The target is a SAM-dependent methyltransferase from Gammaproteobacteria.

Target sequence: MMSVQLKWDQRYIDAKITDTSACNALTENSDLLPSHGDALDLACGLGGNAIFLAHHGLSVCAWDISPVAIGKLADYAAANKLNILADVRDIDLNPPEPQTFDIITVSYFLNRRLLPQLNHALRPNGLIFYQTFTDQNLSSQGPKSPDYLLRPNELLSAFSTLELRAYHEPGLAGNIHTGLRGQAWLIAQKIAS

Starting minibinder sequence: MRDDRAYRVYLEVRNRAGHTFLAIARYEANGRSEDEIQARAERRVAKRPHETLLRSWLVEVER

Backbone model:
């Protein structure tokens, strides 16, 4: 029986960082990013979001359970002079501290116990970008377990205390062969009071 | 003369709750000593206000 760390390490051992990219929520809405600030890429994998955020001038923390992924990201960041600090973290034991980040990105990761802590980790006016698979997915891509699949409107509910900036969840509406299907994404902002 | 040495610096850090995690940074030596490389990595982590650096070590790696 493999540990979560070993499972992800095996997935990353042959992967190239040059083949990774930032998620759609981030690349399609980069006009919402500030020119400076502190960012967290949670469960970053090979760091597609982290790299994108660093190129936008942010100071990035990138966290993942896999030492293989983090080692590769650290190597890439050094070679390309990117402002990324890469941590091997079990985020159940090492969640983000309150009011620490201006930007949080999460893609292709779902841990429902951490959703309130992500809300708390945003600084005033901070933004969260969240994208992952839904249970309305007709493809074979993504996880099979309902534990790792968003239910309808779940991102809206999870971040309902934040102000919505953009949202994508087409489900099965319209032509299912077009657009980003089987996934949802949300961008929401913590408003200073 | 080119300096072909490269290192990963592993940094063991403790969070506010007492749990540990590992930060990883990579450096090409560029004429710097191991002590200088280690100190540089430690400074990047030490600026974190709620986290405590416990120890660090270097491993020489291939370029």
């Amino acid at each position: 029986m493999m540990s979560v760390q070993l499972k992800w390490d095996q997935r990353y051992i042959d992967a190239k960082i040059t083949d990774t990219s930032a998620c759609n929520a981030l690349t399609e809405n980069s006009d919402l990013l500030p020119s400076h600030g502190d960012a967290l890429d949670l469960a970053c994998g090979l760091g597609g979001n982290a790299i994108f955020l660093a190129h936008h001038g942010l100071s990035v923390c990138a966290w993942d359970i896999s030492p293989v992924a983090i080692g590769k990201l650290a190597d890439y960041a050094a070679a390309n002079k990117l402002n990324i600090l890469a941590d091997v973290r079990d985020i159940d034991l090492n969640p983000p501290e309150p009011q620490t980040f201006d930007i949080i990105t999460v893609s292709y990761f779902l841990n429902r116990r951490l959703l309130p802590q992500l809300n708390h980790a945003l600084r005033p006016n901070g933004l969260i970008f969240y994208q992952t698979f839904t249970d309305q997915n007709l493809s074979s891509q993504g996880p099979k377990s309902p534990d790792y699949l968003l239910r309808p409107n779940e991102l809206l509910s999870a971040f309902s205390t934040l102000e919505l900036r953009a949202y994508h969840e087409p489900g099965l509406a319209g032509n299912i062969h077009t657009g980003l299907r089987g996934q949802a994404w949300l961008i929401a902002q913590k408003i200073a009071s | 003369m080119r300096d072909d040495r490269a290192y990963r610096v592993y940094l063991e850090v403790r969070n506010r709750a007492g749990h540990t995690f590992l930060a990883i940074a990579r450096y090409e030596a560029n004429g710097r000593s191991e002590d200088e490389i280690q100190a540089r990595a430690e400074r990047r982590v030490a600026k974190r206000p709620h986290e405590t650096l416990l120890r660090s070590w270097l491993v020489e790696v291939e370029r």

All structures and binding effects described here are computed predictions, not experimental measurements.

## Round 1: R14→E

Binder R14, on the first strand, makes no lasting contact with the target, and this edit reverses its charge. The change is predicted to improve binding, and E14 enters the working design. The glutamate finds no steady partner either, so the contacts do not explain the gain.

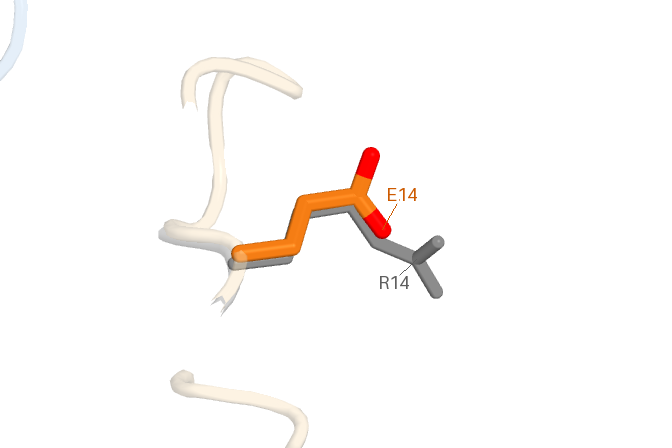
R14→E, with the old side chain in gray and the new in orange; target residues, blue in the close-ups, are too distant to appear here. Here and below, any dashes link polar atoms that lie close in one sampled model; the text counts only contacts that most of the models share.

## Round 2: R16→K

In the loop after the first strand, binder R16 forms a salt bridge with target E97. Substituting lysine leaves predicted binding essentially unchanged, so the arginine stays. K16 makes the same bridge, which suggests that the positive charge matters more than the group carrying it.

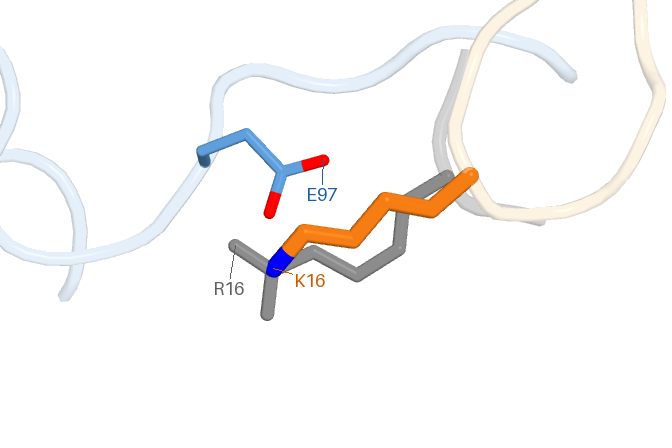
R16→K beside target E97.

## Round 3: E51→Y

Binder E51, a loop residue paired by charge with target R89, becomes tyrosine. This is expected to hurt badly, and the edit is dropped. The variant cannot be placed reliably on the target, so its contacts are unknown. Binder R48 also lies close to target R89, and the glutamate may both supply a salt bridge and ease the repulsion between those arginines.

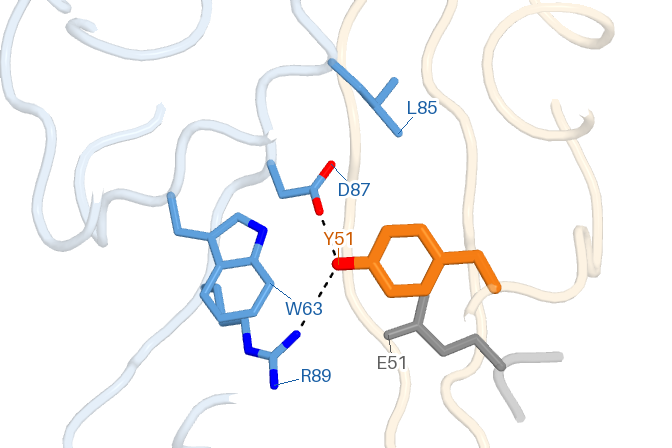
E51→Y with target W63, L85, D87 and R89.

## Round 4: R26→L

From the binder's second strand, R26 lies against D75 and A78 of a target helix and forms a salt bridge with the aspartate. The leucine variant is a far poorer predicted binder and is set aside. No dependable bound arrangement emerges. Leucine offers hydrocarbon surface, as the arginine's stem does, but the site probably needs the reach and charge as well.

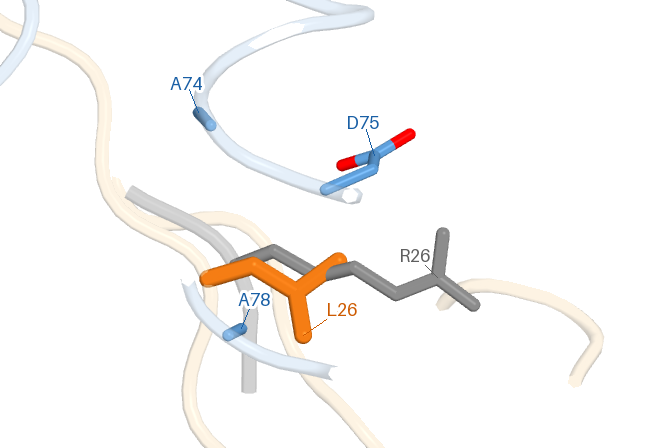
R26→L next to target A74, D75 and A78.

## Round 5: F21→W

Binder F21, also on the second strand, rests its ring against target D87, R89 and N94. Enlarging it to tryptophan is predicted to impair binding severely, and phenylalanine is retained. There is no trustworthy model of the new contacts, but the double ring may be too large for the space among those three residues.

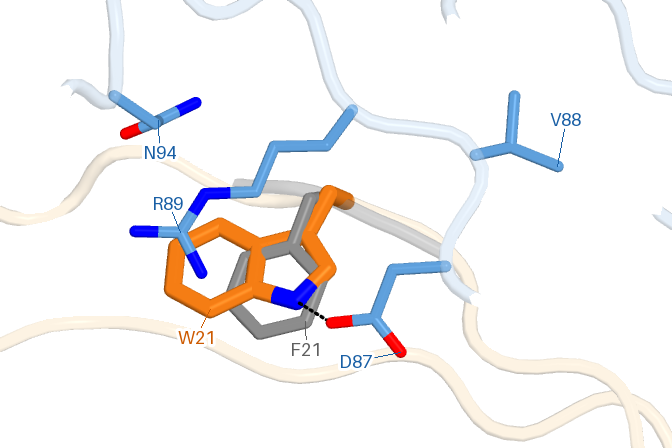
F21→W among target D87, V88, R89 and N94.

## Round 6: A23→L

A23, in the middle of the binder's second strand, only grazes target A86 and D87. Leucine here is expected to hurt, so the working design keeps alanine. L23 does make fuller contact, with target L85, A86 and D87, but binder R48 loses its hold on L85. The larger side chain seems to gain its place at a neighbor's expense.

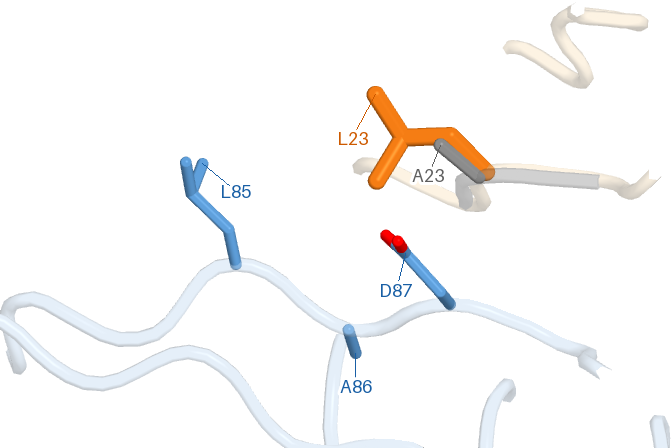
A23→L opposite target L85, A86 and D87.

## Round 7: L22→G/R44→H

On the second strand, binder L22 touches target V88 and shares a backbone hydrogen bond with it. R44, on the binder's helix, hydrogen-bonds to the backbone of target I84. With glycine and histidine in their places, the design is a much poorer predicted binder, and neither edit is kept.

Its position on the target becomes uncertain. Glycine could loosen the pairing strand, and histidine may fall short of I84, but the two effects cannot be separated.

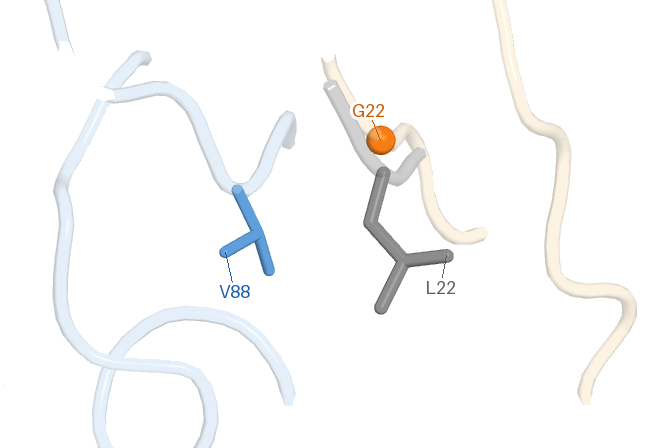
L22→G with target V88.

## Round 8: I24→P

Binder I24 does two jobs on the second strand: it nestles against target I70, G71, A74 and V88, and its backbone hydrogen-bonds to that of target A86. Proline is predicted to impair binding greatly and is not adopted. The modelled complex is too uncertain to read. Proline has no amide hydrogen and fits poorly in a regular strand, so it probably disturbs the backbone pairing along with the side-chain fit.

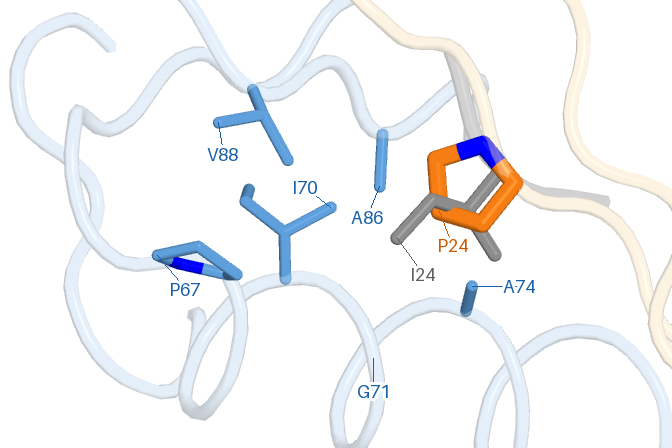
I24→P amid target P67, I70, G71, A74, A86 and V88.

## Round 9: R8→L

Reaching from the first strand to the target helix, binder R8 lies over G71, hydrogen-bonds to its backbone and forms a salt bridge with D75. Replacing it with leucine is expected to hurt a great deal, so R8 remains. No convincing binding mode is found. A leucine side chain can make neither polar interaction, which is the likely cause and echoes the result for binder R26, the other partner of D75.

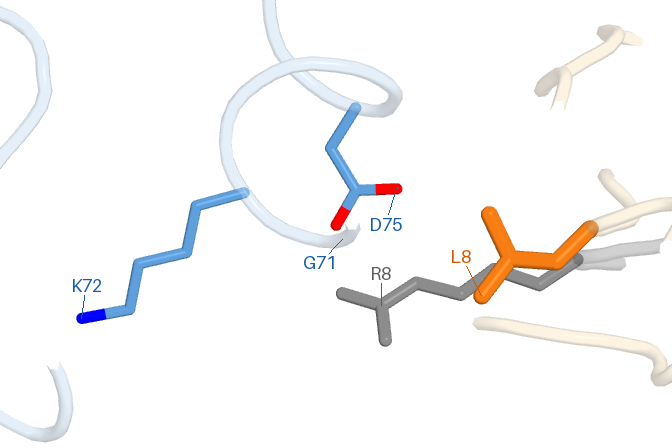
R8→L near target G71, K72 and D75.

## Round 10: A23→W

Binder A23, with its faint contact to target A86 and D87, now becomes tryptophan. The result is a poorer predicted binder, and alanine again stays.

W23 leans on target L85 and A86, and contacts shift along the target's L93–N94 loop. Binder H19 gains a hydrogen bond to the L93 backbone and a contact with N94. However, binder N15 loses its bond to L93, T20 its backbone bond to N94, and F21 its contact with N94. Taken with the leucine result, this suggests that bulk at position 23 unsettles the fit elsewhere.

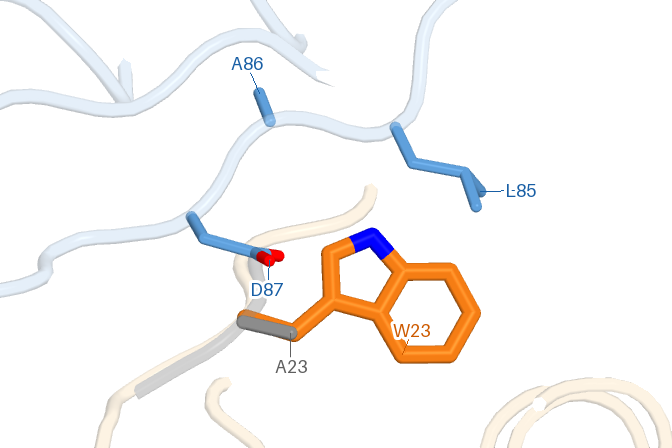
A23→W facing target L85, A86 and D87.

## Round 11: L22→I

Binder L22, which meets target V88 through both its side chain and a backbone hydrogen bond, is exchanged for its isomer. Isoleucine is expected to help, and it joins E14 in the working design. The backbone bond persists while the side-chain contact drops away, so no new interaction accounts for the gain. Beta-branched residues favor strands, which might contribute, though that is only a guess.

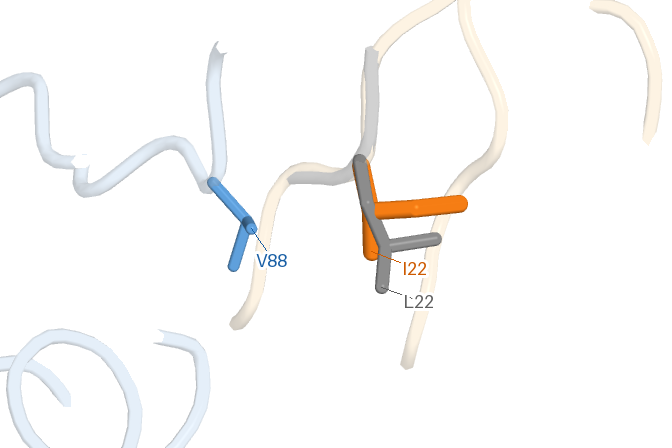
L22→I alongside target V88.

## Round 12: A25→I/H50→F

Binder A25, on the second strand, just brushes target A74. Binder H50 sits in a loop and, although it touched target E97 in the starting design, has no steady contact in the working design. Together the edits are predicted to improve binding, and both are carried forward.

I25 now lies against target L85, F50 finds no lasting partner, and binder I24 slips off target G71. The added hydrophobic contact with L85 is a plausible reason, but F50 could act through the binder's own fold, and neither edit is tested alone.

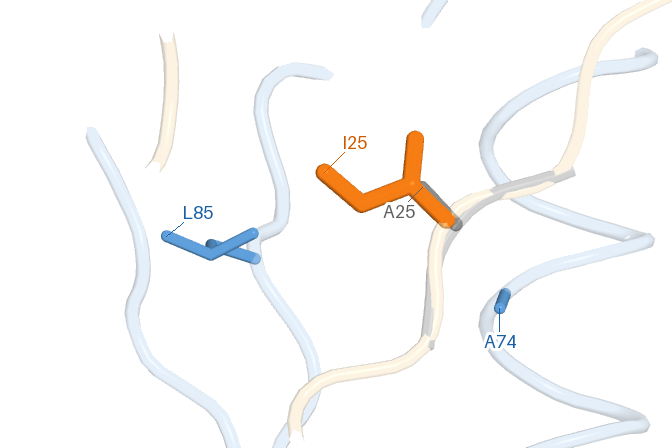
A25→I with target A74 and L85.

## Round 13: N15→H

At the end of the first strand, binder N15 hydrogen-bonds to target N94 and to the backbone of target L93. Histidine makes this a poorer predicted binder, so asparagine is kept. H15 rests against N94 and bonds to target E97, but both original hydrogen bonds disappear, and binder F21 loses touch with N94. The small amide probably matches the geometry of this loop better than a ring does.

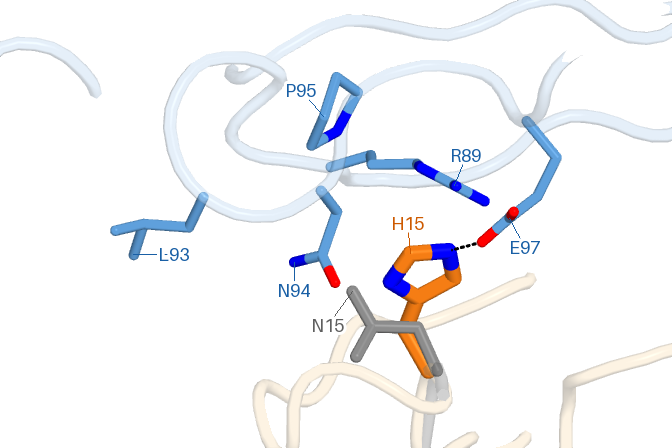
N15→H with target R89, L93, N94, P95 and E97.

## Round 14: I22→L

Binder I22, joined to target V88 by a backbone hydrogen bond, reverts to leucine, now with I25 and F50 present. Predicted binding is about the same, and the working design keeps isoleucine. Leucine preserves the bond and recovers its side-chain contact with V88, to no evident benefit. The advantage of isoleucine in round 11 may therefore depend on the surrounding sequence, or be less firm than it first appeared.

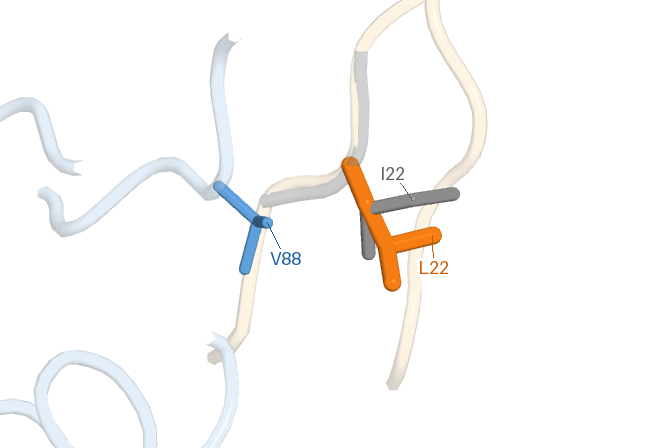
I22→L beside target V88.

## Round 15: R8→H/R48→Y

Binder R8 contacts target G71, bonds to its backbone and pairs with target D75. Binder R48, in a loop, lies against target L85 and bridges to D87, near the like charge of R89. The double edit is expected to hurt, and both arginines stay.

H8 still touches G71 and hydrogen-bonds to D75, but lacks the salt bridge and the bond to the backbone. Y48 contacts target T100 instead of its former partners, while binder V45 meets L85. Losing two salt bridges probably outweighs any relief from repulsion, though the cost cannot be assigned to either edit.

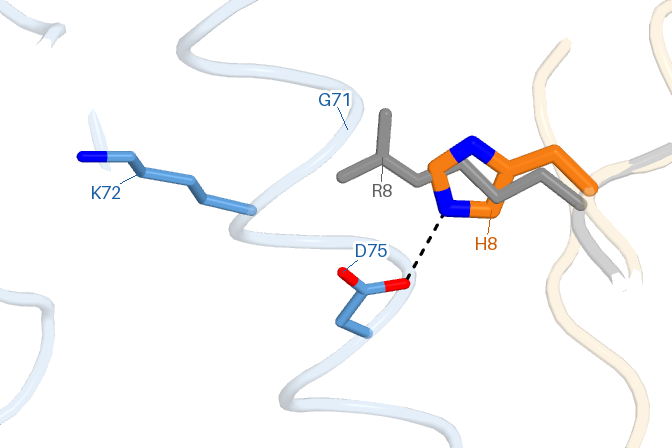
R8→H next to target G71, K72 and D75.

## Round 16: F21→L

The ring of binder F21, set against target D87, R89 and N94, gives way to a smaller aliphatic side chain. No appreciable change in binding is predicted, and F21 remains. Leucine reaches the same three residues. Aromaticity thus seems dispensable, which fits the idea that the trouble with tryptophan is its size.

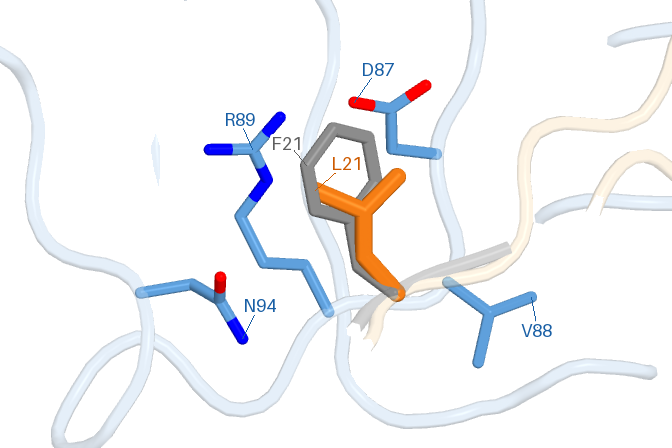
F21→L among target D87, V88, R89 and N94.

## Round 17: I22→V

Binder I22, paired through its backbone with target V88, is shortened by one carbon. Valine is expected neither to help nor to hurt, so isoleucine stays. The backbone hydrogen bond survives, as it does with leucine and isoleucine, suggesting that this position contributes mainly through its main chain.

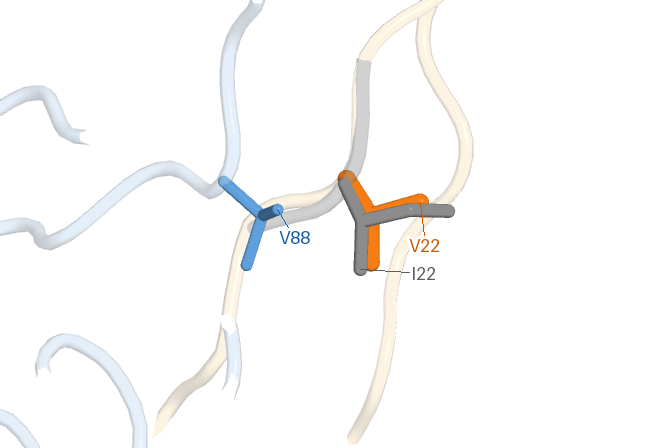
I22→V opposite target V88.

## Round 18: I24→Y

In the working design, binder I24 fits against target I70, A74 and V88 and pairs with the backbone of target A86. Tyrosine is predicted to impair binding sharply and is discarded. The variant has no reliable placement from which to read contacts. Its long, polar-tipped ring is probably too much for the hydrophobic space between the target's helix and strand.

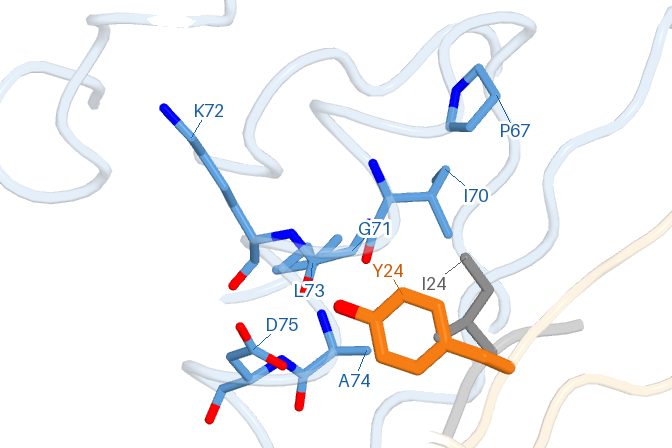
I24→Y, with the variant laid onto the working design's pose, amid target P67, I70, G71, K72, L73, A74 and D75.

## What the predictions favor

The best design overall is the one reached in round 12, carrying R14→E/L22→I/A25→I/H50→F. It is a far better predicted binder than the starting design, and its interface is modelled with confidence.

Final sequence: MRDDRAYRVYLEVENRAGHTFIAIIRYEANGRSEDEIQARAERRVAKRPFETLLRSWLVEVER

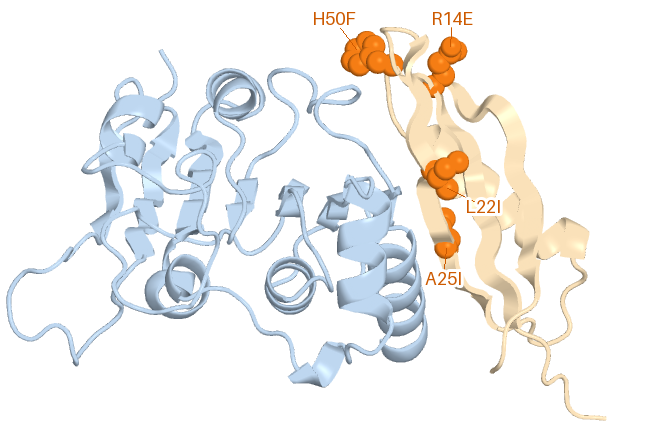
The whole final complex, with the target in pale blue, the binder in pale orange and the side chains that differ from the start as orange spheres.

The predictions favor a binder strand that pairs with the target's strand, joining the backbones of binder positions 22 and 24 to target V88 and A86. Along it, they favor isoleucine at 24, a small residue such as alanine at 23, and phenylalanine or leucine at 21. Isoleucine, leucine and valine do about equally well at 22 in the final sequence. I25 adds contact with target L85, although its predicted benefit is seen only together with F50. E14 is also favored, for reasons the contacts do not reveal.

Around that strand, the favored residues complement the target's polar surface. Binder R8 and R26 converge on target D75, binder E51 pairs with target R89, and binder R48 with target D87. Arginine or lysine at binder position 16 serves target E97, while binder N15 and T20 hydrogen-bond to the target's L93–N94 loop, and binder R44 to the backbone of target I84. The case for R44 and R48 is less direct, since neither is changed alone.

The predictions argue against hydrophobic replacements for the charges at binder positions 8, 26 and 51, histidine at 15, and proline or possibly glycine in the pairing strand. They also disfavor extra bulk at 21, 23 and 24, even where, as at 23, the larger side chain touches more of the target.